The target is a DUF4446 domain-containing protein from Caldisalinibacter kiritimatiensis.

Target sequence: MKNVKNELVNIKEYCKDIDSRLKLSVQKVGIIRYNAFDDMGSDLSFSIALLDENLNGVVISTIFGRNESNTYAKPIIEGKSKYNLSVEELQAIDKAKENGMSSRIATRVS

Starting binder: SNLSPEERELLEDYGIDAAVLVRQLQKRIERAGDNPTEEEREMIRAMRFAITILERAIRRLQQ

Folding the sequences together gives this model.
Amino acid sequence: MKNVKNELVNIKEYCKDIDSRLKLSVQKVGIIRYNAFDDMGSDLSFSIALLDENLNGVVISTIFGRNESNTYAKPIIEGKSKYNLSVEELQAIDKAKENGMSSRIATRVS
Amino acid sequence: SNLSPEERELLEDYGIDAAVLVRQLQKRIERAGDNPTEEEREMIRAMRFAITILERAIRRLQQ
Repeated sequence: MKNVKNELVNIKEYCKDIDSRLKLSVQKVGIIRYNAFDDMGSDLSFSIALLDENLNGVVISTIFGRNESNTYAKPIIEGKSKYNLSVEELQAIDKAKENGMSSRIATRVS
Repeated sequence: SNLSPEERELLEDYGIDAAVLVRQLQKRIERAGDNPTEEEREMIRAMRFAITILERAIRRLQQ
């Protein structure tokens, strides 16, 4: 199907554009920790959003499982991704929007 | 472009070591092998972006 080839070209341009923009700065960081598997309680999964002021960047997730961890990343453009984002990945992006460098220094909510 | 010292310290406060995360991302890329699917290629590209960001943060510590 020709749609997959067009998507790959679009993804390549998308990643190239993100690389350009990331050379400017990463100024917004959001972190969500969560327990994906309740076997020990000490190794918590996490999602991290690393975004510039235009909300371009990546979200990185590590899922700690019984036998191994699984780490992956999804590109973010203007706060969104072409790929489905988990609830925790969306929460990490929302945290990054709230936790700009100046905001993060001043605010901690429990 | 790169994580500031404050951003890196925040990661460490959450128990996230940037060098460990880079190593985990590299291992995930290696699992795809020589003939990744198109979906795997897209993920690999995003993971390489993340590695680039994290490695720049690590290098700044060494300066």

All structures and effects on binding described here are computed predictions, not measurements.

## Step 1: A50P

Problem: Binder A50, in helix 3, packs against target V58 and I60. What does proline do here?

Solution: The predicted effect is strongly negative, and the starting sequence remains the working design. No reliable pose emerges. Proline lacks a backbone NH and probably disrupts the helix.

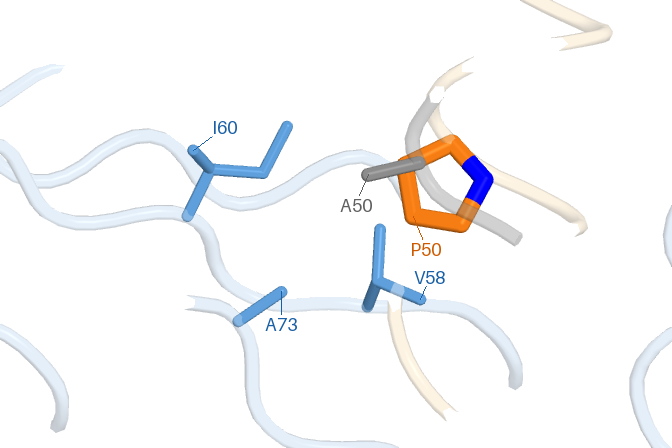
A50P overlaid on the earlier pose near target V58, I60 and A73, with the old side chain gray, the new one orange and target residues blue. In every panel, a dashed line is a polar contact in that particular model; the discussion ignores those that don't recur across predictions.

## Step 2: M47F

Problem: Binder M47, also in helix 3, rests on target Y72 and A73. How does phenylalanine compare?

Solution: Computed binding drops sharply, so the mutation is discarded. The binder cannot be placed with confidence, leaving no contacts to explain why.

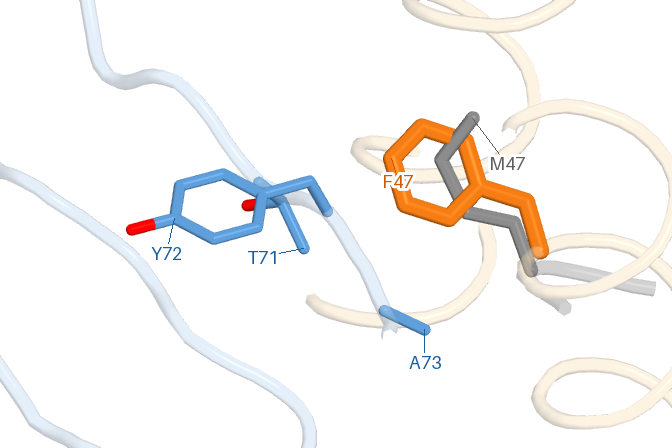
M47F overlaid on the earlier pose near target T71, Y72 and A73.

## Step 3: I16W+E42L

Problem: Binder loop residue I16 touches target F46 and I48, while E42 in helix 3 touches target Y83. What follows from this double mutation?

Solution: The calculation strongly disfavors it, and the working design stands. Again the pose is uncertain. Tryptophan may crowd the loop, or leucine may lack useful polarity.

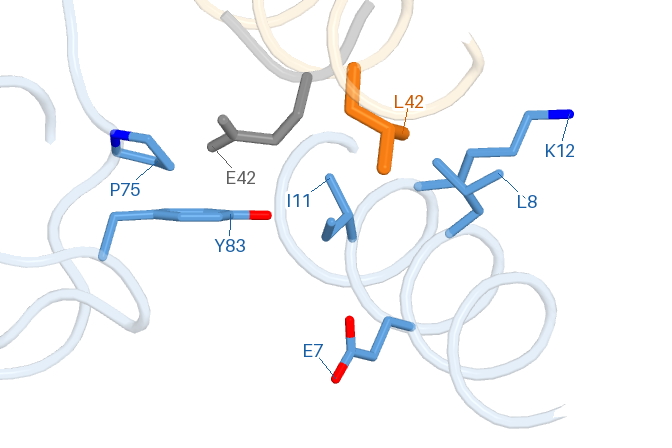
E42L overlaid on the earlier pose near target K12, P75 and Y83.

## Step 4: E6L

Problem: Binder E6, in helix 1, has no lasting contact with the target. Does leucine change anything?

Solution: It is expected to help greatly, and the variant becomes the working design. The pose shifts, L6 meets target V29, and binder L25 reaches target I60. Leucine probably covers a nonpolar surface that charged glutamate suits poorly.

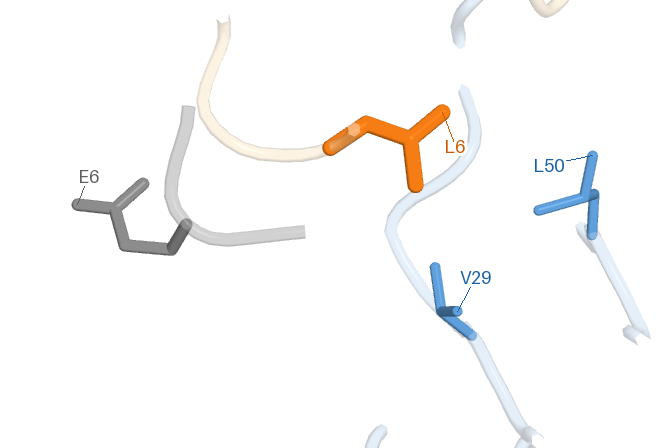
E6L near target V29 and L50, with the old binder overlaid on the new pose.

## Step 5: L6I+L25F

Problem: Binder L6 touches target V29, and L25 in helix 2 touches target I60 and T71. How does this pair fare?

Solution: Computed binding goes down, and both leucines stay. I6 moves to target V26. F25 adds target Y72 and A73, but binder M47 loses Y72, suggesting that the ring displaces a neighbor.

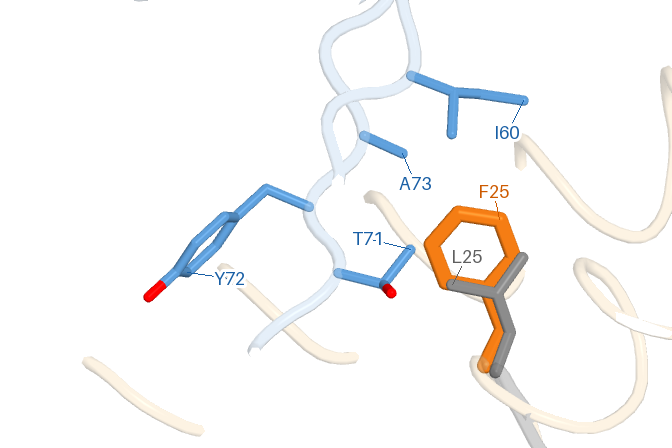
L25F near target I60, T71, Y72 and A73, with the old binder overlaid.

## Step 6: Y14W+R56E

Problem: Binder Y14, in helix 1, packs on target I31 and R33 and makes a backbone hydrogen bond to R33. Binder R56, in helix 3, lies against target L24. What happens when both change?

Solution: The pair is expected to hurt badly and is dropped. W14 preserves the tyrosine's contacts, whereas E56 loses L24. That casts suspicion on the shorter, oppositely charged glutamate, without proving it responsible.

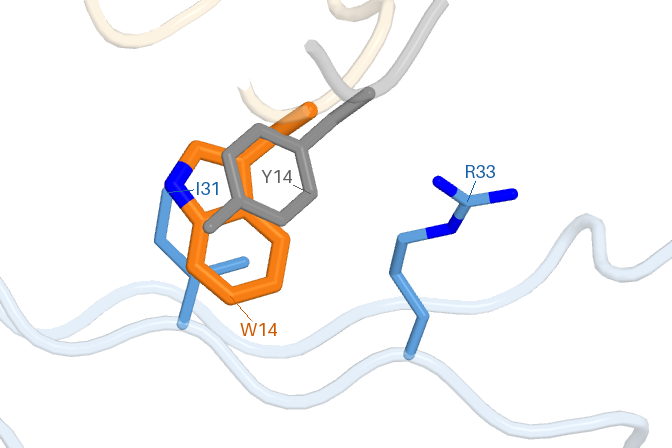
Y14W beside target I31 and R33.

## Step 7: I16V

Problem: Binder I16 spans target F46 and I48. Does removing one carbon matter?

Solution: The predicted effect is large and negative, so isoleucine stays. V16 touches only I48, and binder L6 loses target V29. Valine seems too short to bridge both hydrophobic residues.

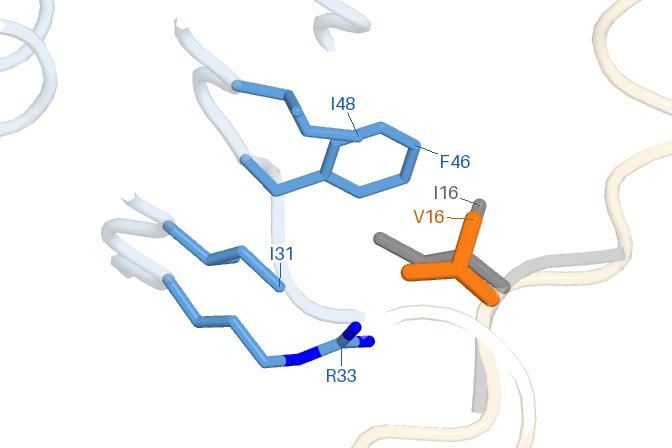
I16V among target I31, R33, F46 and I48.

## Step 8: Q24K+E42K

Problem: Binder Q24, in helix 2, touches target T71. Binder E42 forms a salt bridge with target K82 and a hydrogen bond with Y83. What do two lysines do?

Solution: Computed binding falls steeply, and neither is kept. K24 finds target T62 and hydrogen-bonds to S69, but K42 only grazes Y83. Losing the salt bridge may contribute, though the two effects cannot be separated.

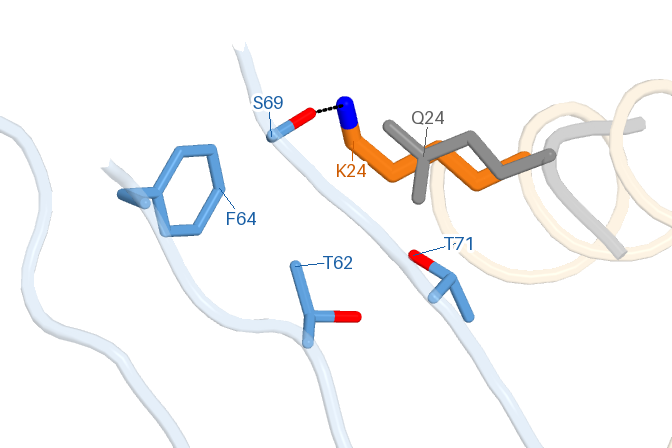
Q24K among target T62, F64, S69 and T71.

## Step 9: E7L+R28S

Problem: Binder E7, in helix 1, now has no persistent target contact, and R28 in helix 2 hydrogen-bonds to target N70. How does the calculation judge this pair?

Solution: It favors the pair, which joins the working design. S28 hydrogen-bonds to the backbone of target T71, while L7 makes no stable contact. A short polar side chain may fit this strand better, but neither mutation is isolated.

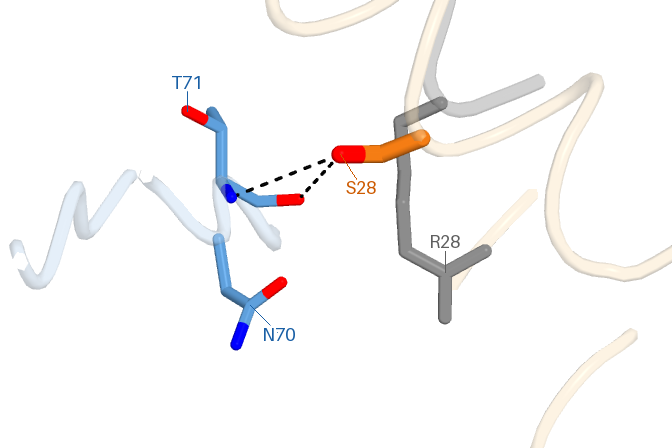
R28S beside target N70 and T71.

## Step 10: L10F+E42R

Problem: Binder L10, in helix 1, packs against target I31 and I48, and E42 against target Y83. What do phenylalanine and arginine bring?

Solution: Computed binding hardly moves, so the working design stands. In a shifted pose, F10 touches target V29, I31 and M101, R42 retains Y83, and binder L6 loses V29. Gains and losses appear to cancel.

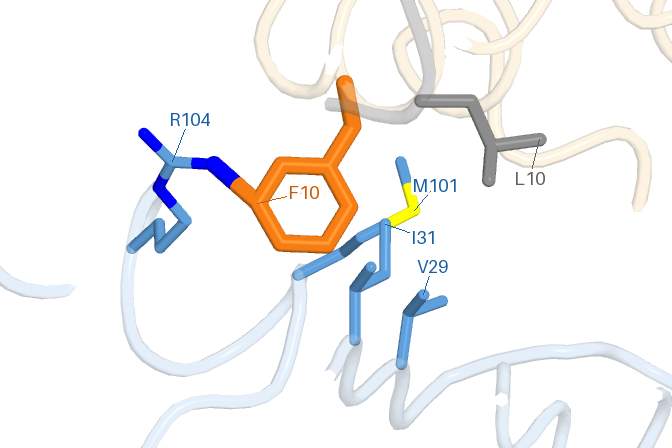
L10F near target V29, I31, M101 and R104, with the old binder overlaid.

## Step 11: E42D+M47F

Problem: Binder E42 touches target Y83, and M47 touches target Y72 and A73. How do these two helix 3 mutations fare together?

Solution: The predicted effect is negative, and both are dropped. D42 bonds with target K82 and Y83, and F47 keeps the methionine's partners, so local contacts do not explain the decline. M47F was also disfavored alone, making it the likelier cause.

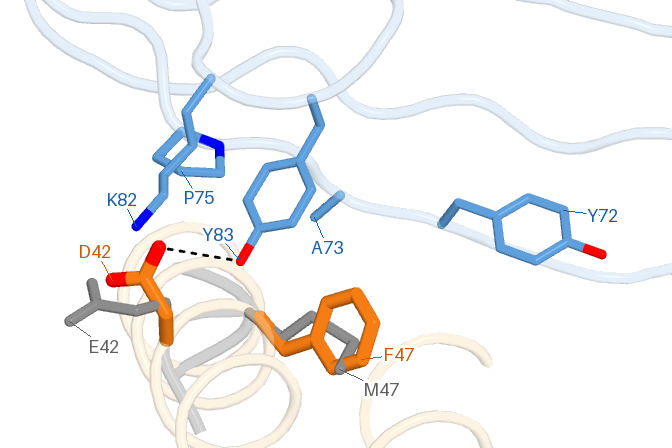
E42D+M47F near target Y72, A73, P75, K82 and Y83, with the old binder overlaid.

## Step 12: S28L+A46I

Problem: Binder S28 hydrogen-bonds to the target's T71 backbone, and A46 in helix 3 sits against target A73, K74 and P75. What do larger hydrophobic residues do?

Solution: They are expected to hurt considerably and are not kept. The pose shifts, L28 touches T71 without the hydrogen bond, and I46 trades A73 and K74 for target V58. The extra bulk may prevent a close approach.

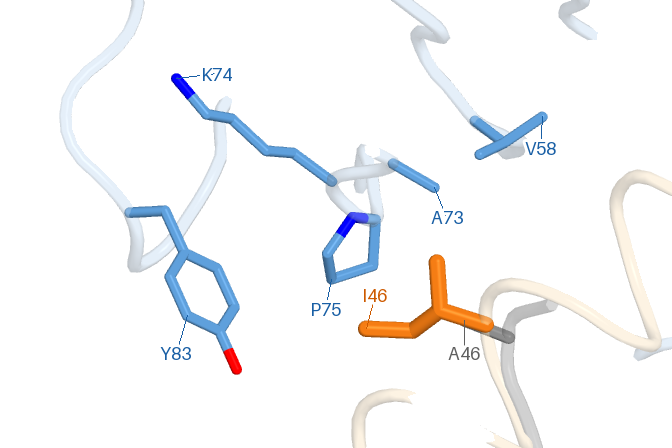
A46I near target V58, A73, K74, P75 and Y83, with the old binder overlaid.

## Step 13: L3F+E9N

Problem: In helix 1, binder L3 has no regular target partner, while E9 touches target I31. What is the effect of changing both?

Solution: Computed binding goes up, giving a new working design. F3 lies across target V26, Q27, K28 and V29, and binder L7 now reaches target V29 and L50. N9 makes no lasting contact. The ring's broad packing is a plausible cause, though removing the glutamate could also matter.

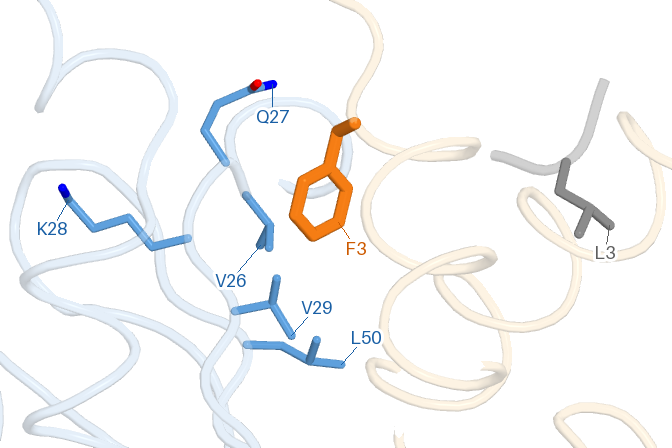
L3F near target V26, Q27, K28, V29 and L50, with the old binder overlaid.

## Step 14: L25M

Problem: Binder L25 rests on target T71. How does the more flexible methionine compare?

Solution: The predicted effect is neutral, and leucine stays. M25 touches target I60 instead, while binder Q24 and S28 lose T71. This looks like an even exchange.

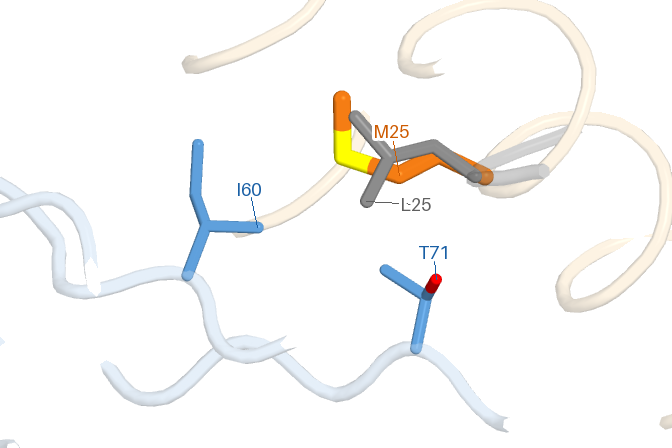
L25M beside target I60 and T71.

## Step 15: Y14N+Q24R

Problem: Binder Y14 contacts target I31 and R33 and hydrogen-bonds to K95, while Q24 touches target T71. What changes with this pair?

Solution: Computed binding stays level, and the pair is not adopted. N14 loses K95 but retains I31 and R33, including the backbone hydrogen bond. R24 keeps T71 and adds target F64 and a bond to S69, which may offset any loss.

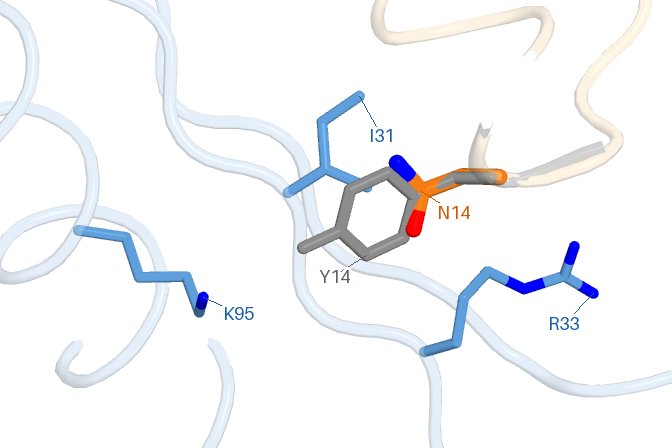
Y14N among target I31, R33 and K95.

## Step 16: Y14N+M47A

Problem: Binder Y14 meets target I31, R33 and K95, and M47 meets target Y72 and A73. What happens when both shrink?

Solution: The calculation shows no real preference, so the working design is unchanged. N14 again holds I31 and R33, and A47 just brushes A73. Neither large side chain seems essential here.

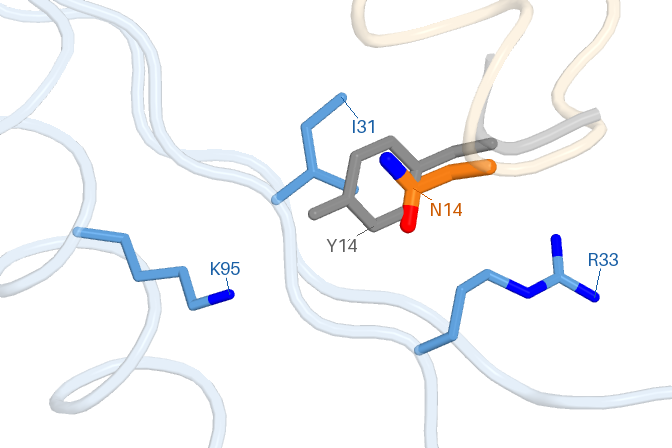
Y14N beside target I31, R33 and K95.

## Step 17: L7E+I53V

Problem: Binder L7 packs on target V29 and L50, and I53 in helix 3 on target V26 and L50. How does this combination fare?

Solution: It is strongly disfavored by the calculation and discarded. E7 loses both partners, V53 keeps only V26, and binder F3 loses target V26 and Q27. Together the mutations probably loosen one shared hydrophobic cluster.

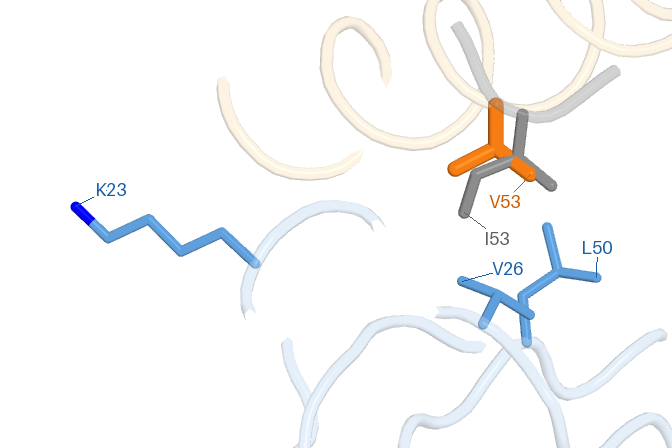
I53V near target K23, V26 and L50.

## Step 18: I16V+E42R

Problem: Binder I16 touches target F46 and I48, while E42 bonds with target K82 and Y83. What do valine and arginine do together?

Solution: They are expected to hurt, and the working design stands. V16 again reaches just one partner, now F46. R42 puts positive charge near K82, but E42R was tolerated in step 10, so valine may account for the decline.

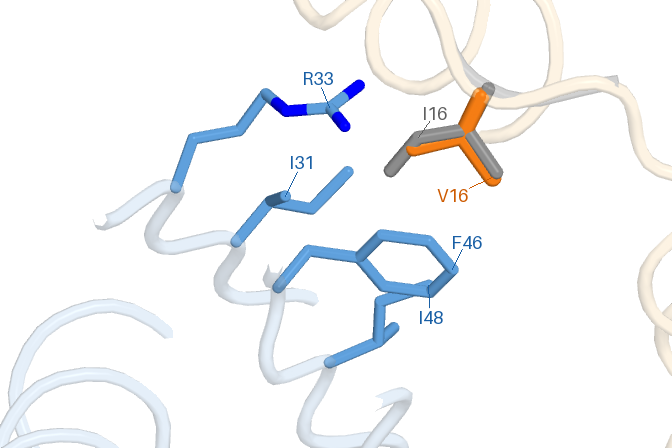
I16V near target I31, R33, F46 and I48.

## Step 19: L11R+E39N

Problem: Binder L11, in helix 1, touches target I31, and E39 in helix 3 touches target Y83. What is predicted for this pair?

Solution: The predicted effect is negative, and neither is retained. N39 keeps Y83, but R11 loses I31. A charged side chain probably suits that hydrophobic spot poorly.

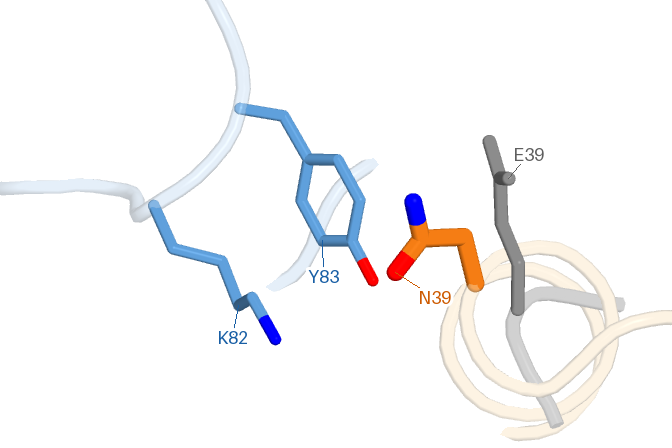
E39N beside target K82 and Y83.

## What the target wants

The best design comes from step 13 and carries L3F+E6L+E7L+E9N+R28S. Its computed binding is far above that of the start, with a confidently predicted interface.

Final binder: SNFSPLLRNLLEDYGIDAAVLVRQLQKSIERAGDNPTEEEREMIRAMRFAITILERAIRRLQQ

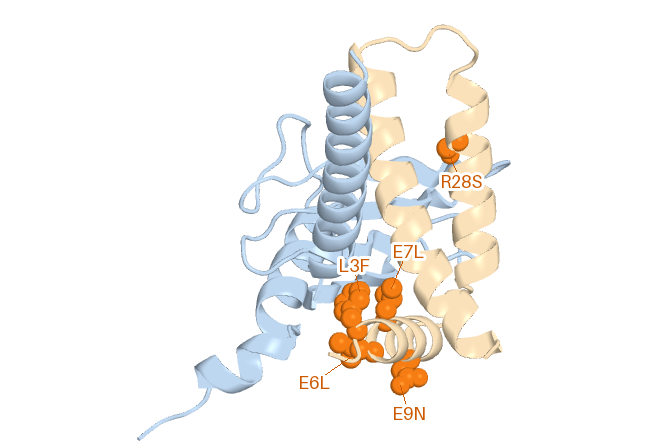
The final complex, with the target pale blue, the binder pale orange and side chains that differ from the start as orange spheres.

The predictions favor hydrophobic coverage of target V26, V29, I31 and L50 by binder F3, L6, L7, L10, L11 and I53. Of the retained mutations, only E6L has an individually isolated benefit. Binder position 16 favors isoleucine, long enough to span target F46 and I48.

Close to the target's strands, the predictions favor small residues: alanine at binder positions 46 and 50, and serine at 28, bonding to the target's T71 backbone. At the edges, binder E42 pairs with target K82 and Y83, and R56 rests on target L24, although neither was tested alone. Binder positions 14 and 24 appear more permissive.

The changes to avoid are proline at binder position 50, phenylalanine at 47 and valine at 16. Combinations that add bulk at 28 and 46, or put charge at 7 or 11, are also predicted to weaken binding.